# Shaping a minibinder against a bacterial YCII-related protein

The target is a bacterial YCII-related domain-containing protein: MPKFMAVYTGSPAKAGASPPDEETIGRGMKAWGDWMAGHAGAIVDTGGPLGKTLRVSGGGVAPHANALTGYVIVEAETHEAAAAMFEAHPHFAIFPGEAVEVMAMPPIPGQ

The starting design is a helical minibinder of 79 residues: HESEEERRAREAAEGAHFTLLALLMMLKQFKRAGSEELVDRIFEMMEEVREAYKGMTQEDEVRLLKKIFDWYYEKMAEL

The two are predicted to dock like this:
Amino acid sequence: MPKFMAVYTGSPAKAGASPPDEETIGRGMKAWGDWMAGHAGAIVDTGGPLGKTLRVSGGGVAPHANALTGYVIVEAETHEAAAAMFEAHPHFAIFPGEAVEVMAMPPIPGQ
Amino acid sequence: HESEEERRAREAAEGAHFTLLALLMMLKQFKRAGSEELVDRIFEMMEEVREAYKGMTQEDEVRLLKKIFDWYYEKMAEL
């Protein structure tokens, strides 16, 4: 079954926004755990947080800022089916995350 | 097969995983704002979370994350 890389993206806290209360945080943590449990059969790699970035290019190695905060790898029949797994995901629906970006991980030909 | 103790350890690590994800999201916002002091504070919090997670209930994790969010929003308002 095809694999997909899903990346949790972050966004700036908005000026004047209030922090989530304990009820919201608890609801978000439960929803995320339920999401993981509900998709356990499709999850290939439970993922994890993504730390500081070093960018390596023709110019060498330098610190870099990006919005990539975490990842998970899933299997699904199609790209659309993989993306649908993340509809209303607690990362952005409950917590102040930006989005989930879902990309195919095609197999290497001949293998 | 996963034992009961292995399952509980995995679930505790998953809780720490989520808290670390939130802290890393906050760190990236402070880096965009150019605040090295707040970035350093996030790293300190991450180490505290890693040390503490083994003894936390879910209620403890919610309270910790609430304190972290309160602190984060307070600091973002000051920038």
């Amino acid at each position: 079954m095809p694999k997909f890389m899903a990346v949790y993206t972050g966004s700036p806290a908005k000026a004047g926004a209030s922090p989530p209360d304990e009820e919201t945080i608890g609801r978000g943590m439960k929803a995320w755990g339920d999401w993981m449990a509900g998709h356990a059969g499709a999850i290939v790699d439970t993922g994890g947080p993504l730390g500081k970035t070093l960018r390596v290019s023709g110019g060498g190695v330098a610190p870099h800022a990006n919005a990539l905060t975490g990842y998970v790898i899933v299997e699904a029949e199609t790209h659309e089916a993989a993306a649908a797994m993340f509809e209303a995901h607690p990362h952005f629906a409950i917590f102040p995350g930006e989005a989930v970006e879902v990309m195919a991980m095609p197999p290497i030909p001949g293998q | 097969h996963e034992s009961e103790e292995e399952r509980r350890a995995r679930e505790a690590a998953e809780g720490a995983h989520f808290t670390l994800l939130a802290l890393l999201m906050m760190l990236k916002q402070f880096k965009r704002a150019g605040s090295e002091e707040l970035v350093d504070r996030i790293f300190e919090m991450m180490e505290e979370v890693r040390e503490a997670y083994k003894g936390m209930t879910q209620e403890d994790e919610v309270r910790l994350l609430k304190k972290i969010f309160d602190w984060y929003y307070e600091k973002m308002a000051e920038l």

The binder meets the target mainly through two helices. Helix 1 runs from the target's Met29 and Trp32 across loops carrying Pro49, Asn66 and Thr69. Helix 3 lies against the target's Ile25 and the loop around Pro19 and Pro20, while helix 2 reaches the target's Lys52.

Every structure and binding outcome here is computed, and none comes from a measurement. Each design makes one replacement in the current lead, the best binder so far, and is compared with it.

## The middle of helix 1

Changing the binder's leucine 27 to valine leaves predicted affinity about level. Leu27 has no steady contact with the target, and valine only grazes the target's Lys52. Shortening this side chain seems to put little at stake, and the starting design remains the current lead.

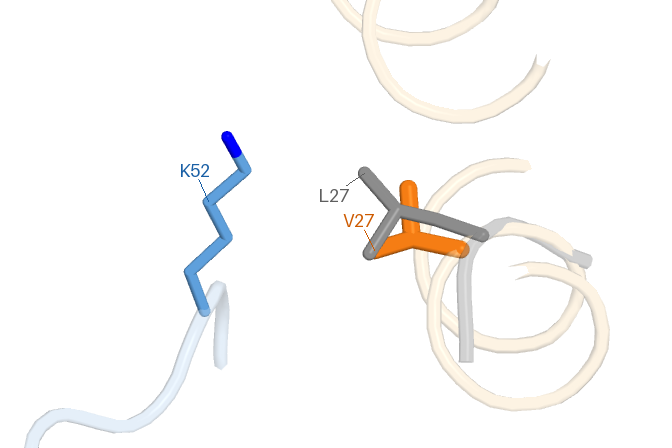
Leucine 27 to valine beside the target's Lys52, with the old side chain in gray, the new one in orange and target residues in blue. These views use one predicted model apiece and draw its polar contacts as dashes; the text follows the consensus of the predictions, so the two can differ.

With leucine 21 changed to phenylalanine, the complex is predicted to hold together more tightly. Leu21 sits against the target's Trp32, Pro49 and Thr69. The ring keeps those neighbours and also reaches the target's Tyr8 and Gly70, while the binder's Lys28 gains a hydrogen bond to the backbone of target Gly51. A larger, flat side chain probably fills this aromatic-lined hollow more completely. Phe21 is carried forward.

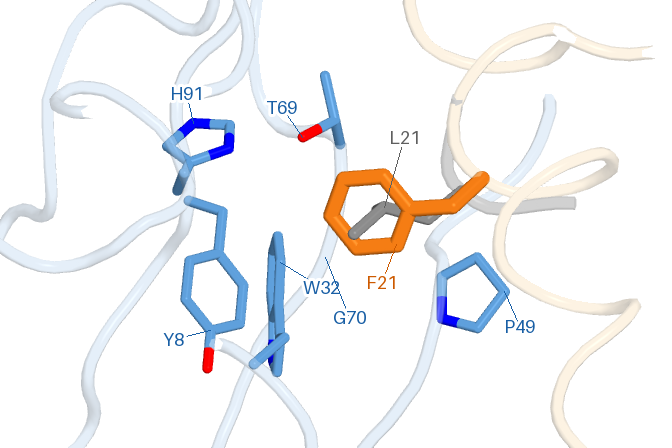
Leucine 21 to phenylalanine among the target's Tyr8, Trp32, Pro49, Thr69 and Gly70.

In the methionine 25 to tryptophan design, modelled recognition of the target improves. In the current lead, Met25 touches only the target's Thr69, whereas tryptophan also meets Gly10 and Pro96. Its broad, rigid ring plausibly bridges these separate loops better than a flexible chain can. The binder's Lys28 also picks up a hydrogen bond to target Thr53. Trp25 joins the current lead.

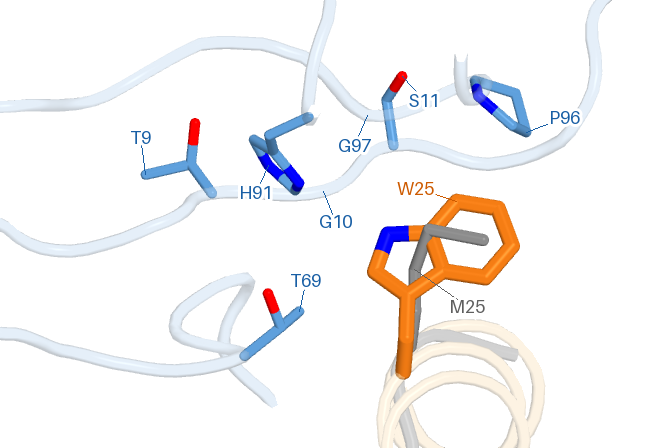
Methionine 25 to tryptophan, with the target's Gly10, Thr69 and Pro96.

## The face of helix 3

Replacing phenylalanine 69 with valine severely impairs predicted binding. Phe69 spans the target's Pro20, Ile25, Phe95 and Pro96. Valine keeps Pro20 and Ile25 and adds Pro19, but falls short of Phe95 and Pro96, and the binder's Lys28 loses its bond to target Thr53. The small, branched side chain apparently cannot cover this wide hydrophobic patch. Phe69 stays.

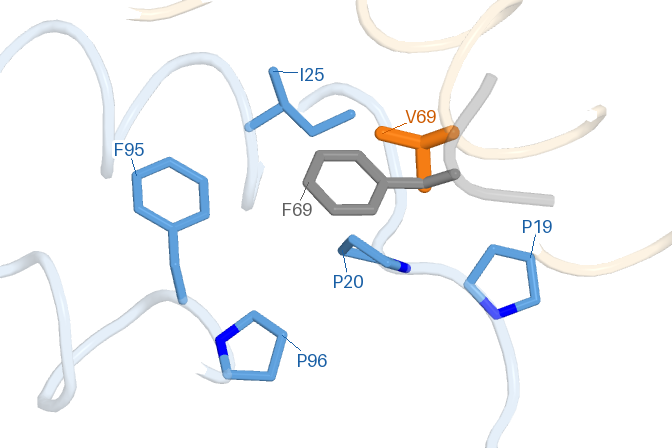
Phenylalanine 69 to valine, with the target's Pro19, Pro20, Ile25, Phe95 and Pro96.

Glutamate 61 to methionine brings a loss in predicted affinity. Both side chains rest against the target's Met29, and the binder even adds contacts elsewhere, from Phe18 to target Phe95 and from Lys28 to target Leu68. Pairing two methionines looks chemically reasonable, and the contacts do not explain the loss. The replacement is dropped.

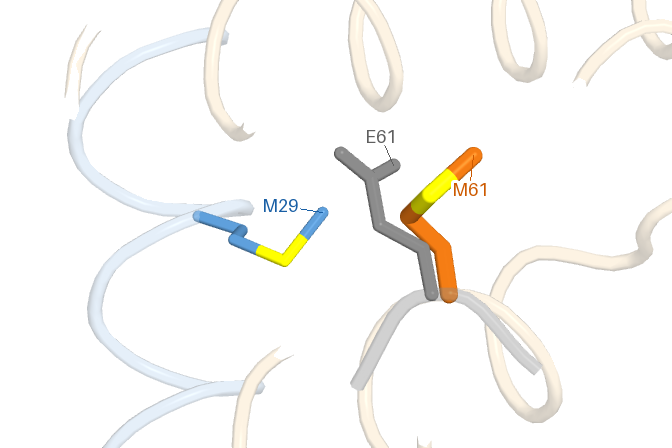
Glutamate 61 to methionine next to the target's Met29.

## Helix 1 and the loops around target Gly51 and Asn66

The lysine 28 to histidine design is expected to bind less tightly than the current lead. Lys28 donates hydrogen bonds to the target's Thr53 and Asn66 and to the backbone at Gly51 and Leu68. Histidine lies against target Gly10, Ala67 and Thr69 and bonds only to the backbone of Asn66. New interactions elsewhere, including a salt bridge from binder Asp40 to target Lys52, evidently do not make up for that network, so lysine is kept.

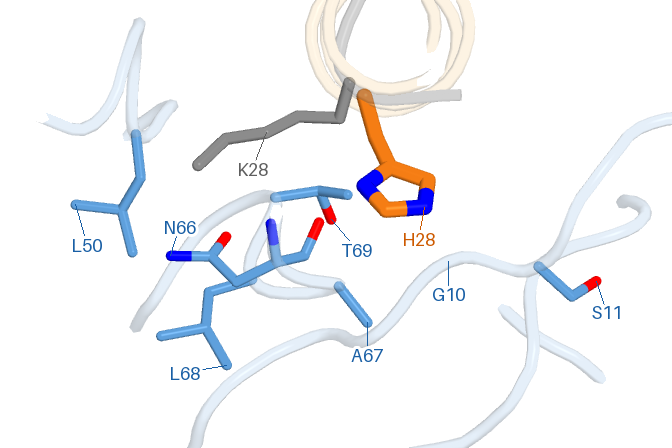
Lysine 28 to histidine, with the target's Gly10, Asn66, Ala67, Leu68 and Thr69.

With lysine 28 changed to valine, computed recognition is poorer than in the current lead. Valine also meets the target's Gly10, Ala67 and Thr69, but its side chain cannot form hydrogen bonds. The binder shifts on the target, and Phe21 and Trp25 each lose some packing. Taken with histidine, this suggests that the position needs lysine's long reach and terminal amino group. Lys28 stays.

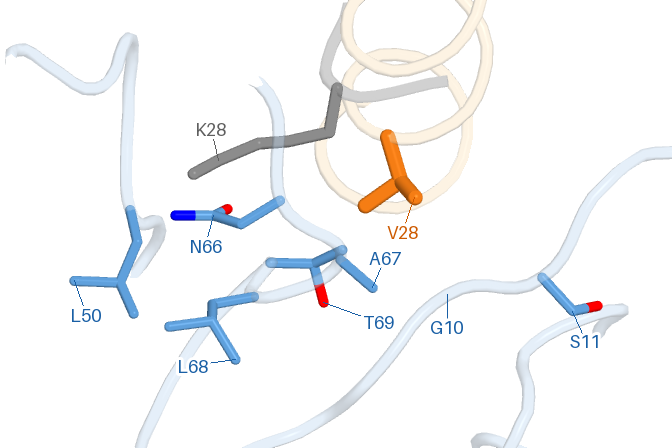
Lysine 28 to valine near the target's Gly10, Asn66, Ala67 and Thr69.

Predicted binding improves when leucine 24 becomes glycine. Leu24 presses against the target's Pro49 and Gly51, while glycine only skims Pro49, Leu50 and Thr69. New contacts appear along the helix, where the binder's His17, Phe18 and Phe21 reach the target's Thr46, Phe95 and Gly47, respectively. Glycine usually destabilizes a helix, but here removing the side chain may let the helix settle closer to the target. Gly24 is carried forward.

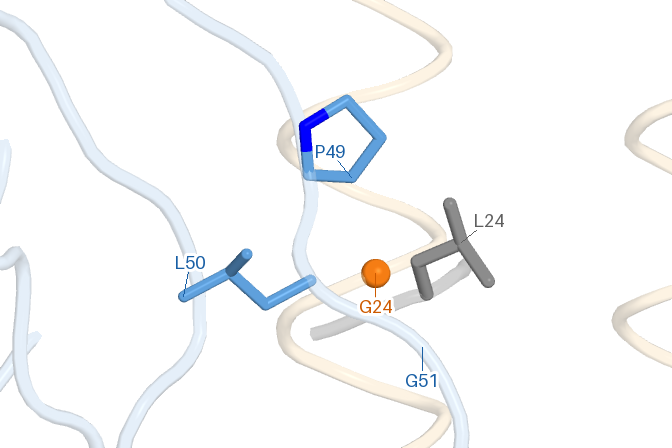
Leucine 24 to glycine opposite the target's Pro49, Leu50 and Gly51.

## Around the target's Lys52 and Thr53

Aspartate 40 to tryptophan, on helix 2, lowers predicted affinity. In the current lead, Asp40 forms a salt bridge with the target's Lys52. Tryptophan gives up the negative charge and finds no steady contact in return, which probably accounts for the loss. Asp40 is retained.

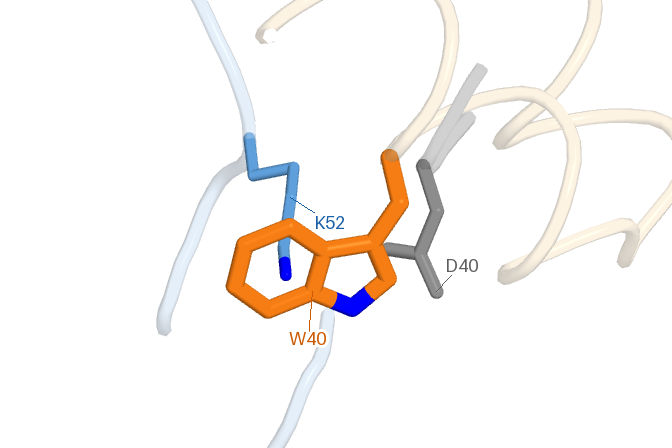
Aspartate 40 to tryptophan, with the target's Lys52.

Changing lysine 31 to glutamate, on helix 1, gives a complex that is modelled as tighter. Lys31 simply leans on the target's Ala65. Glutamate keeps that contact, adds target His64, and forms hydrogen bonds with the Thr53 side chain and the backbone of Thr53 and Asn66. A carboxylate can accept bonds from backbone amides, which lysine's amino group cannot, and this seems to outweigh the loss of a bond from binder Lys28 to target Leu68. Glu31 enters the current lead.

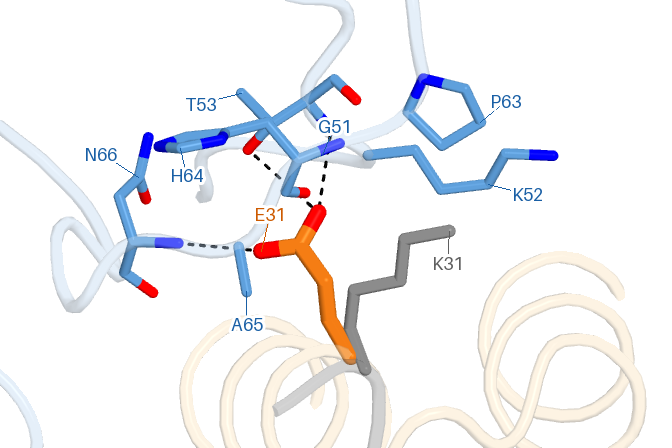
Lysine 31 to glutamate, with the target's Thr53, His64, Ala65 and Asn66.

In the leucine 27 to glutamate design, predicted recognition is poorer. Either side chain touches the target's Gly51, but the binder's Glu31 now loses its contact with target His64 and its bond to the Asn66 backbone. Positions 27 and 31 are one helical turn apart, so the two negative charges may repel each other. A charge effect would also fit the earlier tolerance of valine. Leu27 stays.

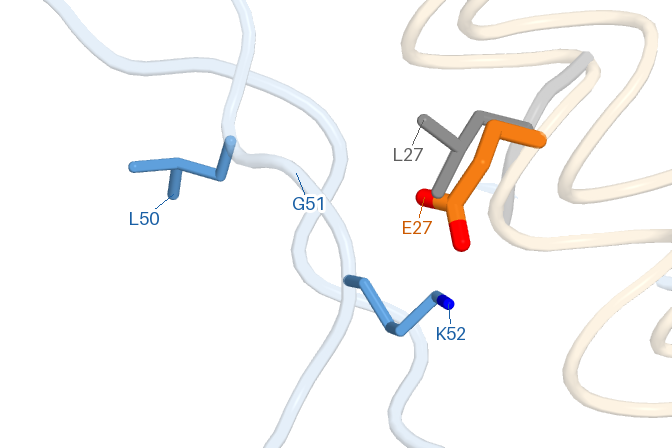
Leucine 27 to glutamate beside the target's Leu50, Gly51 and Lys52.

## The target's proline-bearing loop and aromatic hollow

Predicted binding is preserved when tyrosine 73, on helix 3, becomes methionine. Tyr73 lies along the target's Ala17, Ser18, Pro19 and Pro20, and methionine covers all but Pro20. A long nonpolar chain appears to serve about as well as the ring on this loop. The current lead keeps its tyrosine.

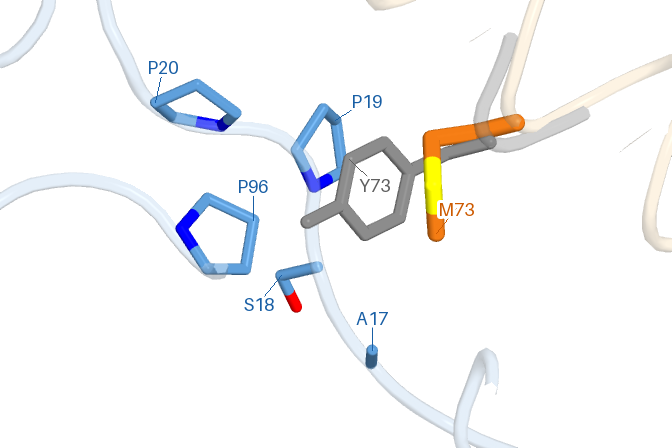
Tyrosine 73 to methionine along the target's Ala17, Ser18, Pro19 and Pro20.

Phenylalanine 21 to alanine gives a drop in predicted affinity. In the current lead, Phe21 nestles among the target's Tyr8, Trp32, Gly47, Gly48 and Gly70. Alanine loses all of these and just brushes Pro49, presumably leaving the hollow unfilled. Phenylalanine has now outranked two smaller side chains here, and it stays.

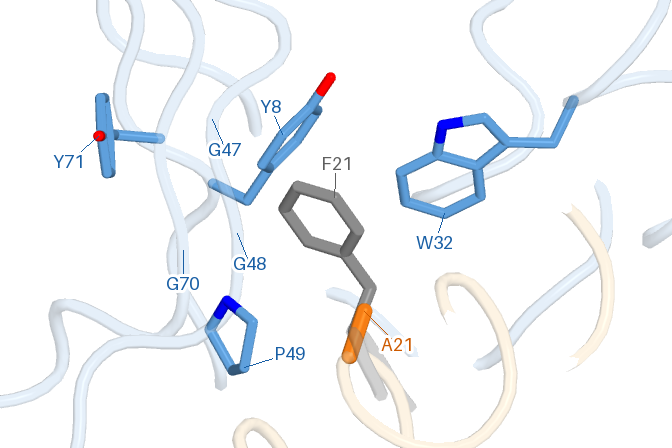
Phenylalanine 21 to alanine, with the target's Tyr8, Trp32, Gly47, Gly48, Pro49 and Gly70.

## The flanks at target Pro12 and Met29

The arginine 32 to lysine design is predicted to bind about as tightly as the current lead. Arg32, near the end of helix 1, rests on the target's Pro12, while lysine makes glancing contact with Pro12 and Ala65. The positive charge is conserved and no hydrogen bond to the target is lost, which may be why little changes. Arg32 remains.

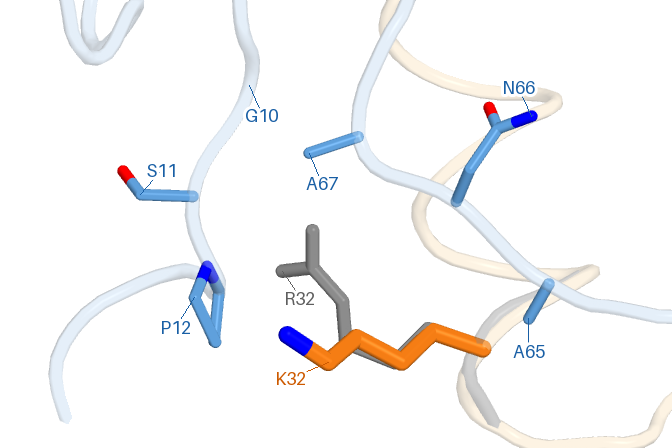
Arginine 32 to lysine near the target's Pro12 and Ala65.

With leucine 65 changed to lysine, on helix 3, modelled recognition roughly equals that of the current lead. Leu65 contacts the target's Ile25, and lysine reaches both Ile25 and Met29, probably using its hydrocarbon stem in leucine's place. Changes elsewhere seem to cancel: binder His17 gains a hydrogen bond to target Trp32, for example, while binder Val62 loses target Ile25. Leucine is kept.

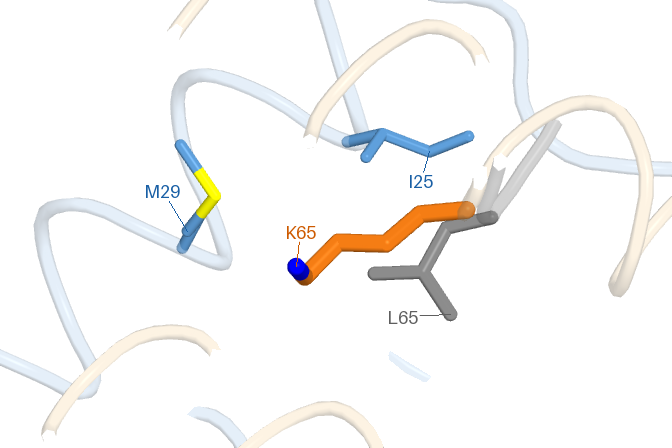
Leucine 65 to lysine, with the target's Ile25 and Met29.

Computed binding holds steady under arginine 32 to leucine. The side chain trades the target's Pro12 for Ala65. Since arginine, lysine and leucine all rank alike, this edge position does not appear to need a charge. The current lead is unchanged.

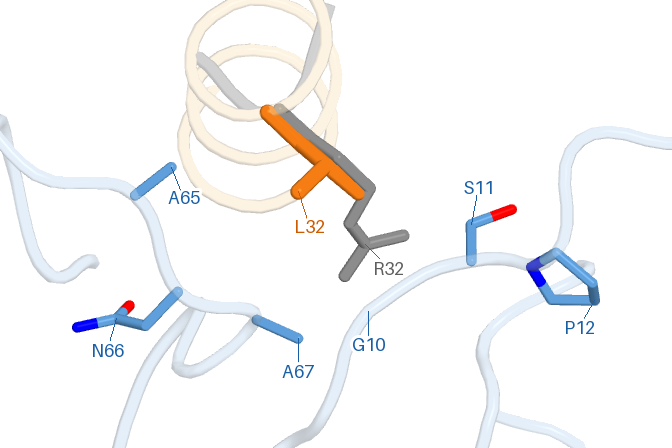
Arginine 32 to leucine, with the target's Pro12, Ala65 and their neighbours.

Glutamate 61 to leucine yields a gain in predicted affinity. Leucine touches the target's Met29 more lightly than glutamate does, but binder Gln58 now meets Met29 and binder Phe18 reaches target Gly28, while the binder's Phe43 and Phe69 give up some contacts. Hydrophobicity alone cannot be the reason, because methionine fared worse here, albeit in an earlier lead. Leucine's shape may help its neighbours settle, though the contacts leave this uncertain. Leu61 is carried forward.

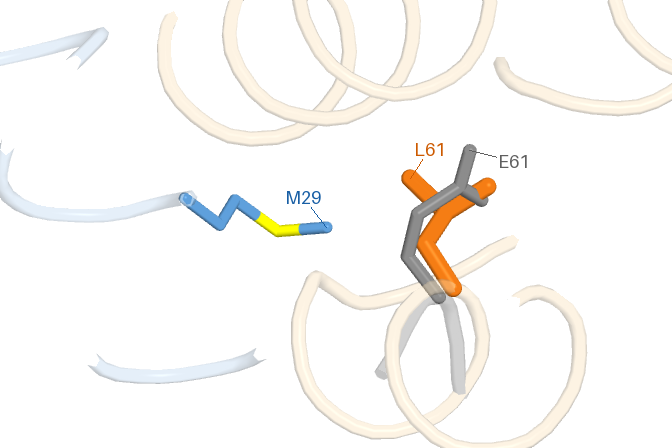
Glutamate 61 to leucine next to the target's Met29.

## The surface of helix 2

With glutamate 36 changed to valine, the complex is expected to be about as tight as before. Neither side chain makes a lasting contact with the target, so removing the charge probably has little bearing on the interface. Glu36 stays.

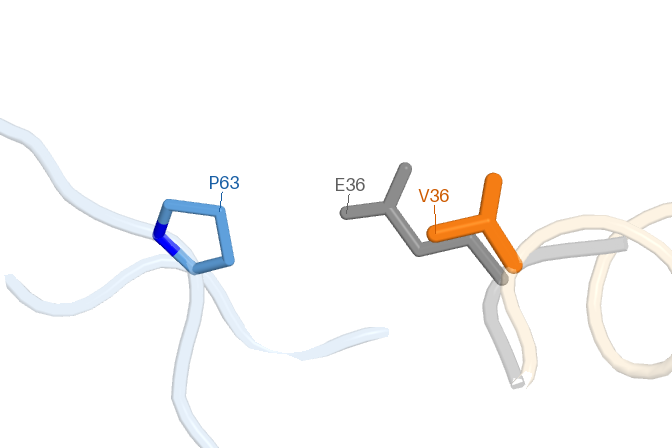
Glutamate 36 to valine, with the target's Pro63.

In the arginine 41 to glutamate design, predicted recognition is about equal to that of the current lead. Neither residue engages the target, which likely explains why even a charge reversal is tolerated. Arg41 is kept.

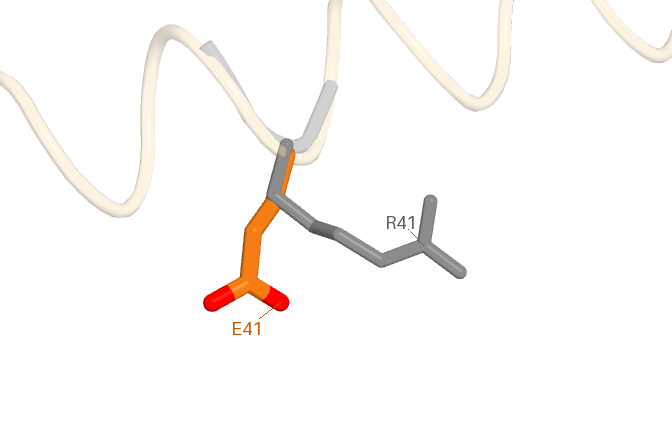
Arginine 41 to glutamate, with no target residue close enough to be drawn.

## The whole interface

The best design carries five replacements: leucine 21 to phenylalanine, leucine 24 to glycine, methionine 25 to tryptophan, lysine 31 to glutamate and glutamate 61 to leucine. It ranks far above the start in predicted binding, and its interface is modelled with confidence.

Its sequence is: HESEEERRAREAAEGAHFTLFALGWMLKQFERAGSEELVDRIFEMMEEVREAYKGMTQEDLVRLLKKIFDWYYEKMAEL

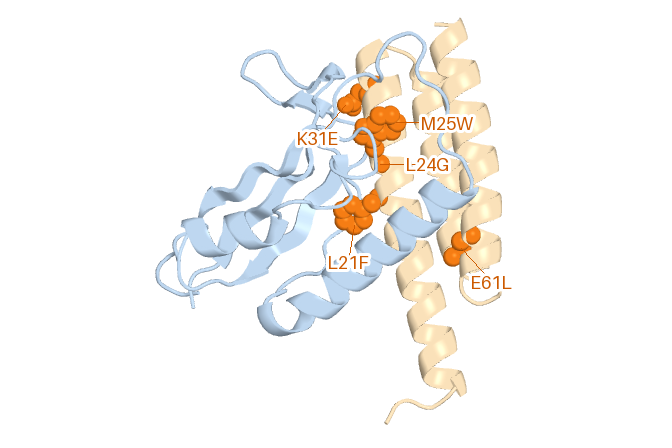
The final complex, with the target in pale blue, the binder in pale orange and the side chains that differ from the start as orange spheres.

The predictions favor a binder with large aromatic side chains at the centre of the interface: phenylalanine at 21 against the target's Tyr8 and Trp32, tryptophan at 25 against its Thr69 and Pro96, and phenylalanine at 69 over its Pro20 and Ile25. At binder position 24, where helix 1 crosses the target's Pro49 loop, they prefer glycine to leucine's bulk.

Beside this core, they favor specific polar partners. The binder's Lys28 donates hydrogen bonds and Glu31 accepts them around the target's Thr53 and Asn66, while binder Asp40 pairs with target Lys52. Leucine is preferred at binder position 61, for less obvious reasons. Binder positions 32, 36, 41, 65 and 73 tolerate the replacements tried.

The predictions argue against small side chains at binder positions 21 and 69, shorter substitutes for Lys28, glutamate at 27 alongside Glu31, methionine at 61, and trading the Asp40 salt bridge for bulk.